The starting design is a 74-residue minibinder that lays one strand alongside a strand of its target, a bacterial DUF2442 domain-containing protein.

Target sequence: MQLKVEKDKVRVLVYLKDFKVRGTLYILPNSRLSDNLSFTSKKTDFLPLTDCEILFNDGNVKKVEFVLVQIASIIMIHEDK

Starting design: SKVPVVKVRPSDIDDGDMGVYFIDGNEIYKTLKAESADEVKETVKEFVKENGFRIDDDILDFAAEFYEEKLKEQ

Computed backbone of the complex, before any changes:
């Protein structure tokens, strides 16, 4: 059985207190980012991101494959086109 | 079974690392080397629950599938 693509991929930039994370978030088709966050936060405390970069304040960037970001830690998040 | 989760400093992070990373506030944690996707699922589940958080099963399954796919690329 092949996996179906059930979700759209959106690049996002996540702002945390001391650093940022850029990554890919999977959302329902034709949904807004804010709707996805609202749905996710009702079920779980973590936002899953793939193909990530952790952007530190000193300019260092670290590439990691999979990050679970605690939603309550997010100061701001937006699409990163 | 599960594998250890450790707190890491920025200098401890290697580019392209296959581990699952957790960010909680300003803290970054990483799973140590797992031998299977099932170990990843159990480790993530236990870490999240031990710290008083919730995680949905479909997010656990997603993490495991992603880890398995990355293992194929080794």
């Amino acid at each position: 059985m092949q996996l179906k693509v059930e979700k759209d991929k959106v690049r996002v930039l996540v702002y945390l207190k001391d650093f940022k994370v850029r990554g890919t978030l999977y959302i329902l088709p034709n949904s807004r980012l804010s709707d996805n966050l609202s749905f996710t936060s009702k079920k779980t405390d973590f936002l899953p991101l793939t193909d990530c970069e952790i952007l530190f304040n000193d300019g260092n960037v670290k590439k990691v494959e999979f990050v679970l970001v605690q939603i309550a830690s997010i100061i701001m998040i937006h699409e990163d086109k | 079974s599960k594998v250890p989760v450790v707190k890491v400093r920025p200098s401890d992070i290697d580019d392209g690392d296959m581990g699952v990373y957790f960010i909680d506030g300003n803290e970054i944690y990483k799973t140590l080397k797992a031998e299977s996707a099932d170990e990843v699922k159990e480790t993530v589940k236990e870490f999240v629950k031990e710290n008083g958080f919730r995680i949905d099963d479909d997010i656990l399954d997603f993490a495991a599938e992603f880890y398995e796919e990355k293992l194929k690329e080794q």

The binder's Tyr21 and Ile23 form backbone hydrogen bonds with target Phe66, Leu68 and Gln70. Binder Arg54 reaches the target's Ser41 to Asp45 stretch, while the binder's second helix covers target Pro48, Thr50 and Phe66. All structures and outcomes here are computed predictions, untested by experiment.

Trial 1: What does R54H do to the starting design?

Prediction: It is expected to hurt. Histidine keeps this loop's main-chain bonds but loses arginine's salt bridge to target Asp45 and hydrogen bonds to the target backbone at Ser41 and Lys42. Length and charge probably both matter.

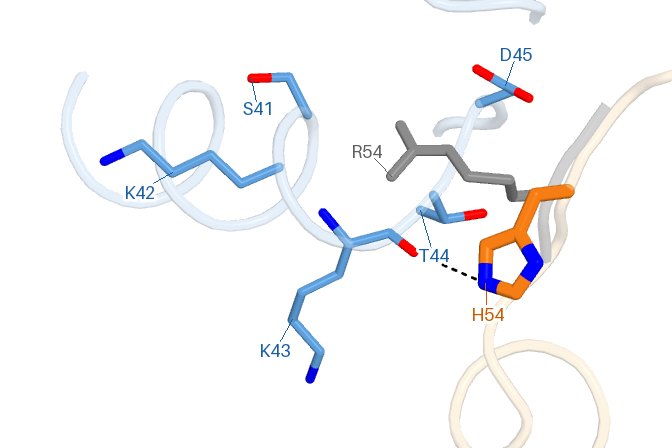
R54H beside target Ser41 to Asp45, with the old side chain gray, the new one orange and target residues blue. Here and below, any dashes link polar atoms that lie close in one sampled model; a bond that most other predictions lack is treated as absent in the text.

Trial 2: How do I13P, N26G, F53L and F66Y fare together?

Prediction: The model finds binding less likely. Binder Tyr66 gains a hydrogen bond to target Asp51, but the three loop mutations give up contacts with target Lys62, Asp18 and Gln70. This trial cannot separate their effects.

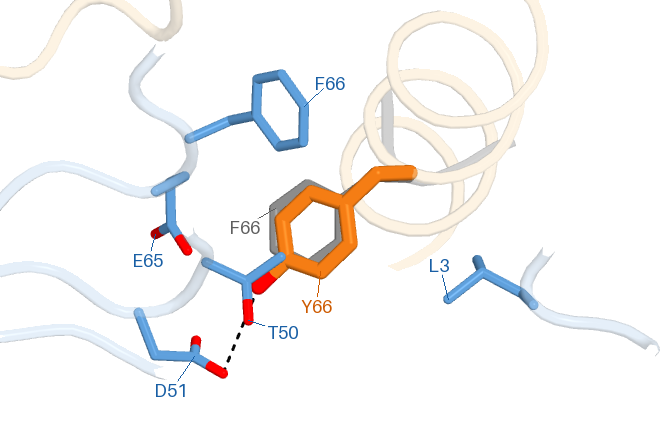
F66Y near target Thr50, Asp51, Glu65 and Phe66.

Trial 3: What about N26G alone?

Prediction: This is expected to hurt. The loop's asparagine touches target Lys17 and hydrogen-bonds to target Asp18. Glycine has no side chain to do either, which plausibly explains the cost.

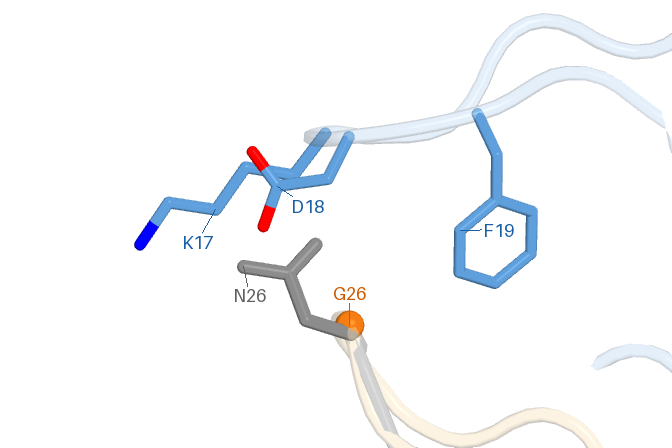
N26G beside target Lys17, Asp18 and Phe19.

Trial 4: What happens with I28K, in the third strand?

Prediction: Binding becomes far less likely, by the model. Isoleucine rests against target Phe19 and Phe56, whereas lysine finds no lasting contact. A charged side chain seems ill suited to this aromatic patch.

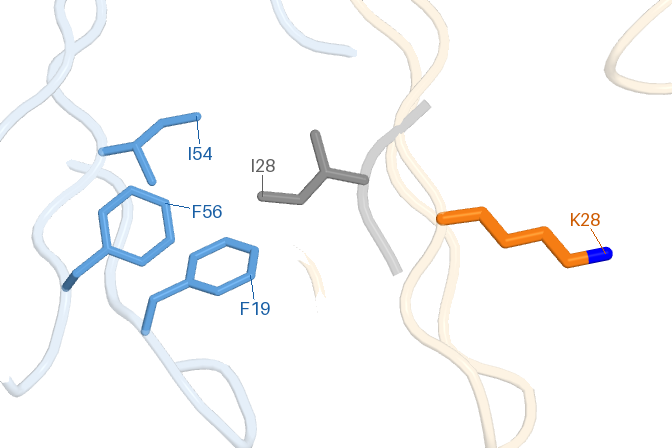
I28K with target Phe19, Ile54 and Phe56.

Trial 5: What comes of P10A, G16K, V44M and F53V?

Prediction: The set is expected to hurt badly. The binder loop around position 16 loses its hydrogen bonds to target Lys63, and binder Val53 falls short of target Gln70. Glycine may permit a loop shape that lysine resists, though neither mutation is isolated.

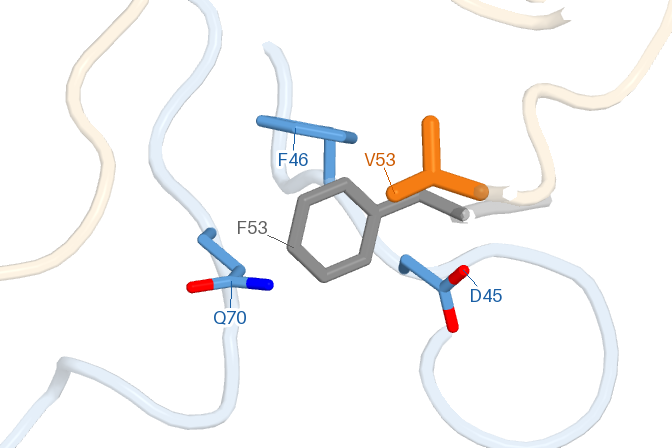
F53V beside target Asp45, Phe46 and Gln70.

Trial 6: How does I28V compare?

Prediction: The model rates it less likely to bind. Valine, one carbon smaller, still meets target Phe19 but no longer Phe56, suggesting that this position needs reach as well as nonpolar character.

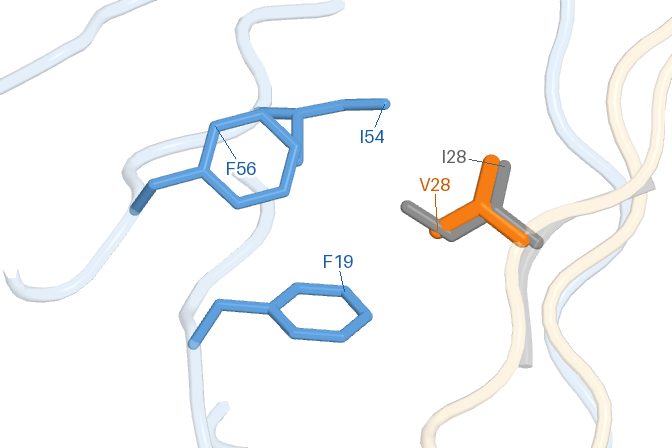
I28V with target Phe19, Ile54 and Phe56.

Trial 7: What follows from I13E, G19W, N26K and E65L?

Prediction: Modelled binding is much less likely. Binder Glu13 lets go of target Lys62, and binder Lys26 trades the hydrogen bond to target Asp18 for possible repulsion from target Lys17. A new contact between binder Leu65 and target Leu3 apparently cannot compensate.

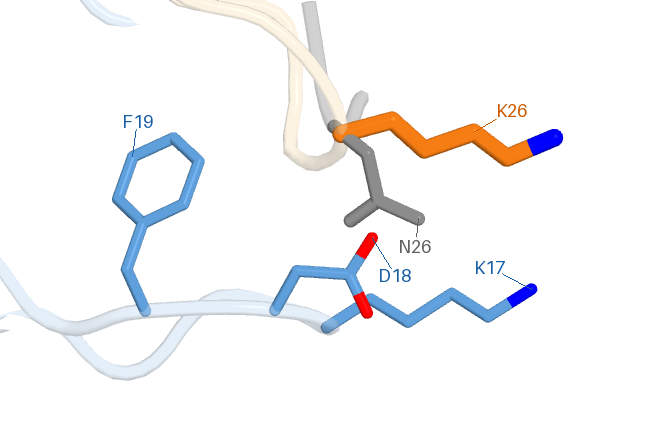
N26K near target Lys17, Asp18 and Phe19.

Trial 8: What does Y21F do in the pairing strand?

Prediction: It is expected to help, and the variant becomes the running best. Removing the hydroxyl preserves the backbone pairing and the contacts with target Val64 and Val67. These unchanged contacts don't explain the gain, though a plain ring may suit such nonpolar neighbors better.

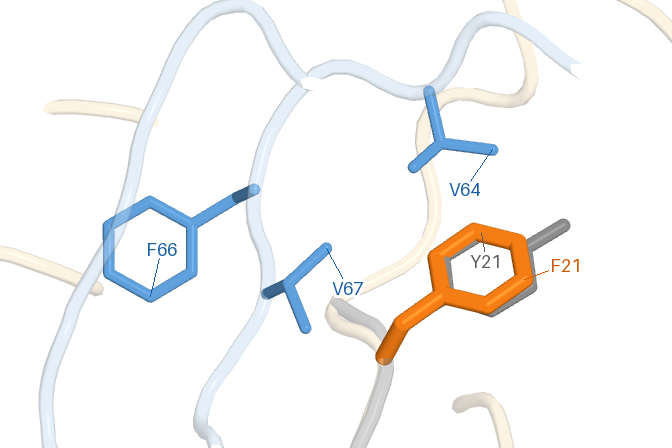
Y21F beside target Val64, Phe66 and Val67.

Trial 9: Where do D15E, F21Y, I23E and F66Y lead?

Prediction: The design is far less likely to bind, by the model. Binder position 23 loses target Leu16, Phe19 and Val67 along with its backbone pairing. Placing a charge in that hydrophobic cluster is a likely cause, but the set also undoes Y21F.

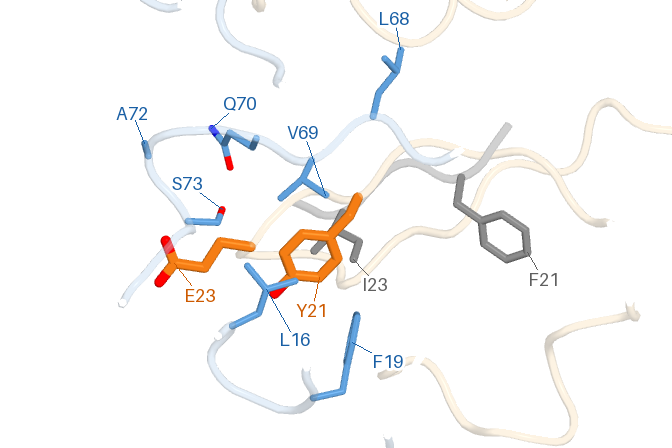
I23E and F21Y near target Leu16, Phe19, Leu68 and Gln70, with the old binder laid onto the new pose.

Trial 10: What is the effect of F22P?

Prediction: It is expected to hurt greatly. Phenylalanine leans on target Leu68, which proline only grazes. Proline also lacks a backbone NH and restricts the chain, so it may distort the pairing strand.

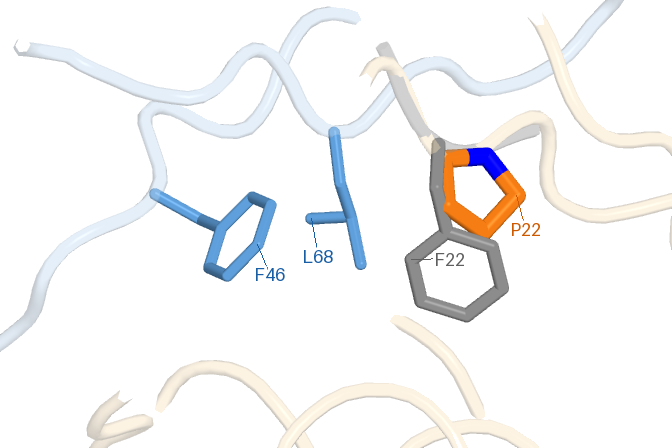
F22P with target Phe46 and Leu68.

Trial 11: How does I23K fare?

Prediction: The model makes binding far less likely. Lysine lies against target Gln70 instead of the hydrophobic cluster, and backbone bonds disappear at binder positions 21 and 23. The isoleucine side chain appears to hold the strands together.

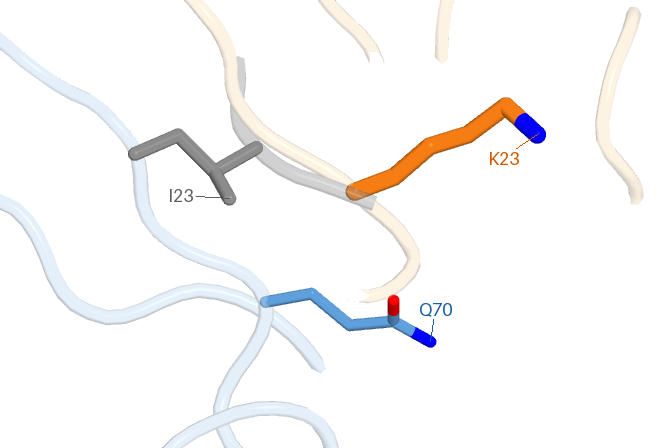
I23K beside target Gln70, with the old binder laid onto the new pose.

Trial 12: What about G25L, D56E, A63D and K70L?

Prediction: Together they are expected to hurt severely. The binder cannot be placed reliably, so its new contacts are unknown. Possible causes include putting aspartate against target Phe66 and removing the salt bridge to target Glu65.

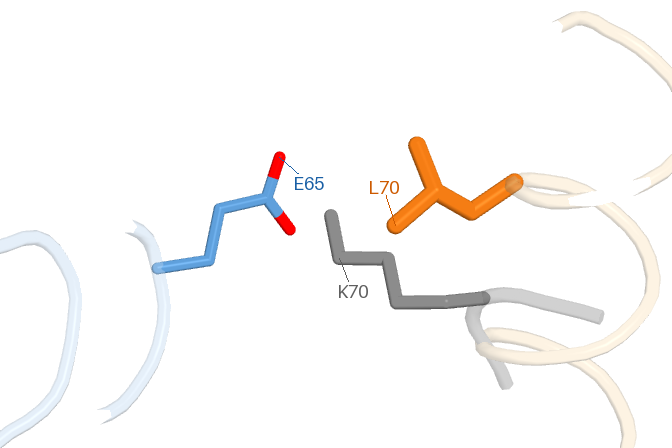
K70L near target Glu65, with the variant laid onto the earlier design's pose.

Trial 13: What do G16P, D17K, F53R and K70N do?

Prediction: Binding is about as likely as before, by the model, and the running best stays. Binder Arg53 keeps phenylalanine's partners. The salt bridge to target Glu65 goes, but binder Pro16 and Lys17 gain contacts with that residue, perhaps offsetting the loss.

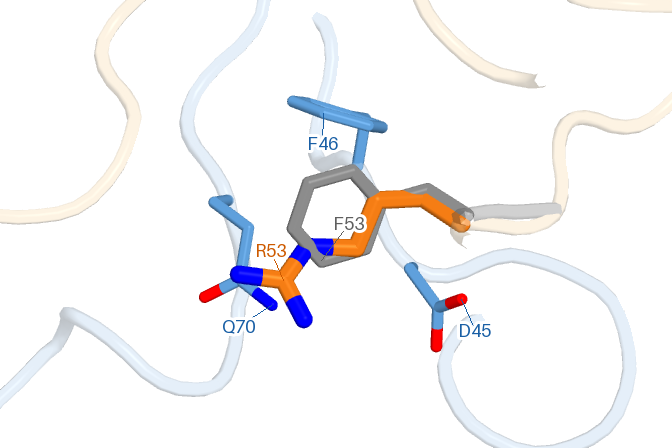
F53R beside target Asp45, Phe46 and Gln70.

Trial 14: How do S11G, F21Y, T31I and I59T compare?

Prediction: They are expected to hurt. Binder positions 11 and 31 have no stable target contact before or after, while binder Thr59 keeps target Pro48 but loses Thr44. Restoring tyrosine probably contributes, given trial 8.

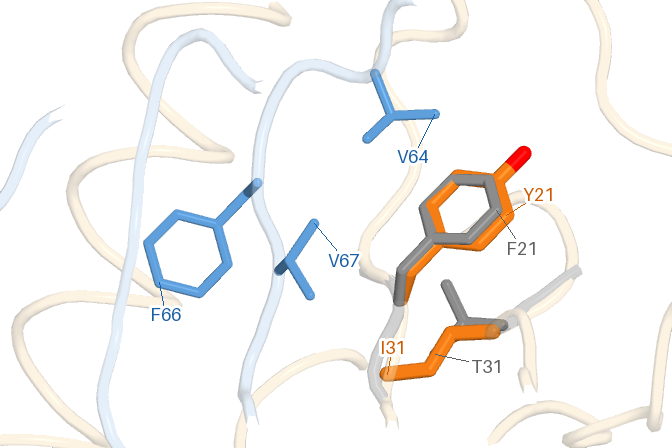
F21Y and T31I, shown with target Val64, Phe66 and Val67.

Trial 15: What results from F22M, F53Q, R54Y and K70H?

Prediction: The variant is modelled as less likely to bind. Binder Gln53 adds a hydrogen bond to target Gln70, but the salt bridges to target Asp45 and Glu65 both vanish, which may outweigh it.

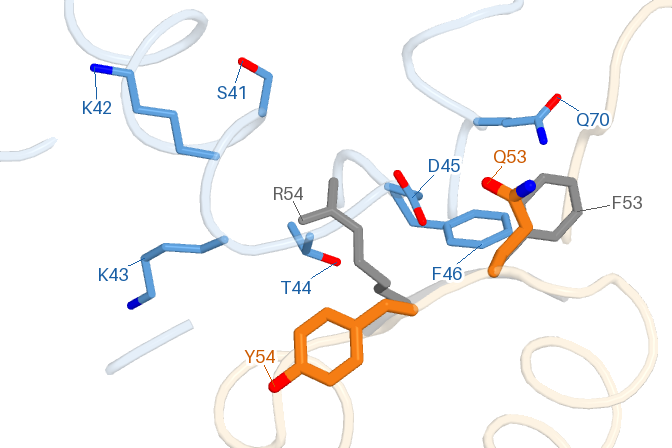
R54Y and F53Q near target Ser41 to Phe46 and Gln70.

Trial 16: What does A63T do in the second helix?

Prediction: Binding is more likely, by the model, so A63T joins Y21F in the running best. Both alanine and threonine touch target Phe66. The larger side chain may fit more snugly, but no new partner explains the gain.

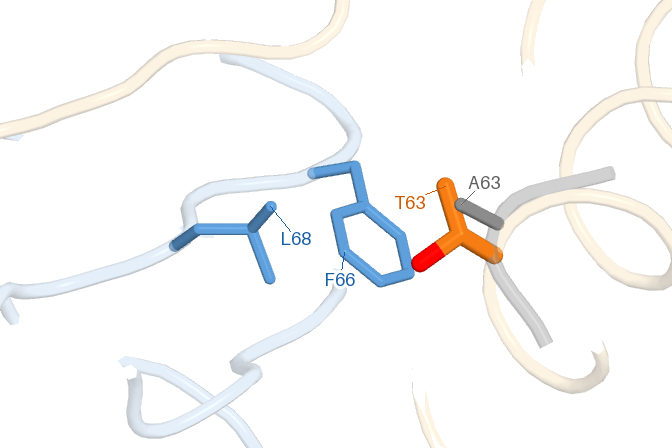
A63T beside target Phe66 and Leu68.

Trial 17: What comes of V20I, F22L, F53Y and D56S?

Prediction: The set is expected to help, and all four mutations carry forward. Binder positions 20, 22 and 53 keep their partners, while binder Ser56 stays against target Lys43 without aspartate's salt bridge. The contacts offer no clear reason, and no single mutation can be credited.

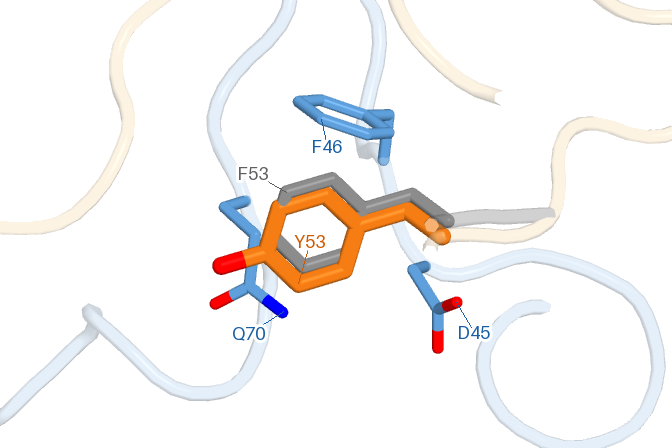
F53Y with target Asp45, Phe46 and Gln70.

Trial 18: Where do I20V, I23T, V44R and R54V lead?

Prediction: The model finds binding much less likely. Binder Thr23 loses the hydrophobic cluster and its strand pairing, and binder Val54 cannot form the salt bridge to target Asp45. Both losses echo earlier single mutations.

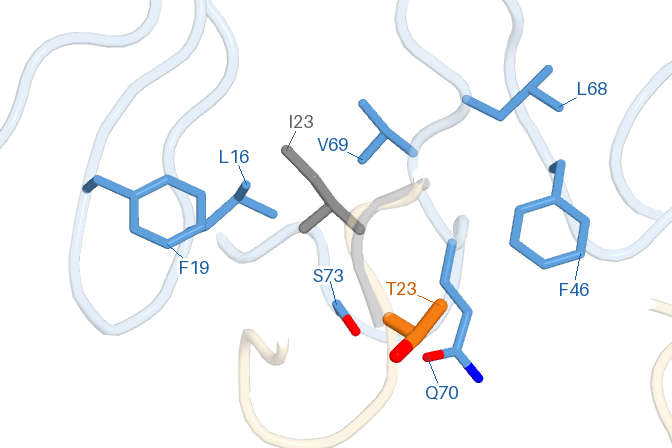
I23T near target Leu16, Phe19, Leu68 and Gln70.

Trial 19: What happens with D58A, D61L, F62L and E65H?

Prediction: These second-helix mutations are expected to hurt considerably. Binder Leu62 keeps target Pro48 and Phe66 but loses the target's Tyr26, Thr50 and first three residues. A salt bridge to target Lys43 and a hydrogen bond to target Leu3 also go, so the cost may be shared.

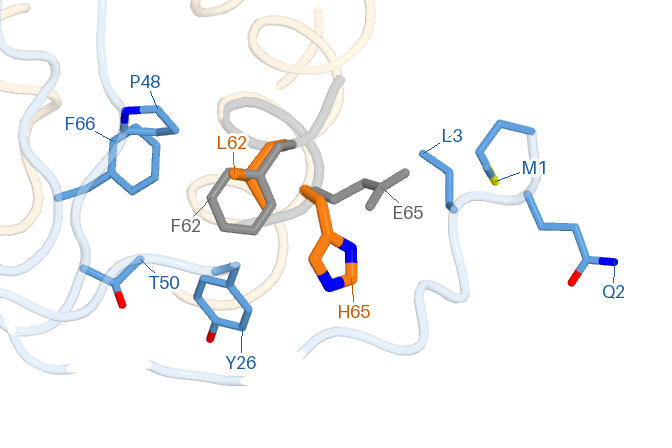
F62L and E65H with target Met1 to Leu3, Tyr26, Pro48, Thr50 and Phe66.

The overall best is the design from trial 17, carrying V20I, Y21F, F22L, F53Y, D56S and A63T. By the model, it is far more likely to bind than the start, and its interface is confidently predicted.

Final design: SKVPVVKVRPSDIDDGDMGIFLIDGNEIYKTLKAESADEVKETVKEFVKENGYRISDDILDFTAEFYEEKLKEQ

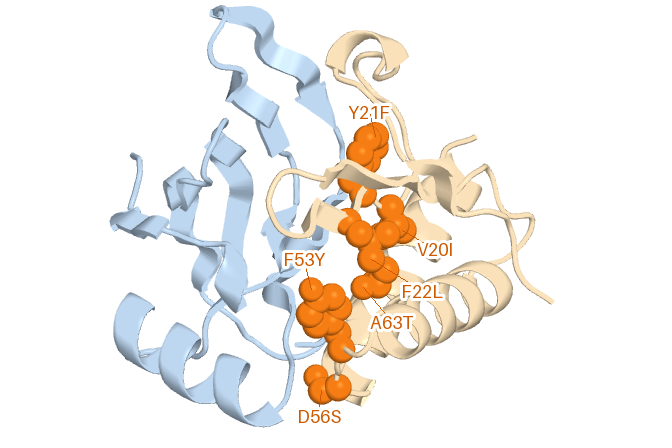
The final complex, with the target pale blue, the binder pale orange and side chains that differ from the start as orange spheres.

The predictions favor a binder strand paired with target Phe66 to Gln70 and supported by nonpolar side chains: phenylalanine over tyrosine at binder position 21, isoleucine at 23, and isoleucine at nearby 28. In the binder's loops, they favor Asn26 for its hydrogen bond to target Asp18, and Arg54 for its reach and charge near target Asp45. On the binder's second helix, threonine is preferred to alanine at 63, and a broad aromatic at 62 looks useful, though that evidence comes from a combined trial.

The model's clearest warnings are against charge at binder positions 23 or 28 and proline at 22 in the pairing strand. It also disfavors the shorter side chains tried at binder positions 26, 28 and 54.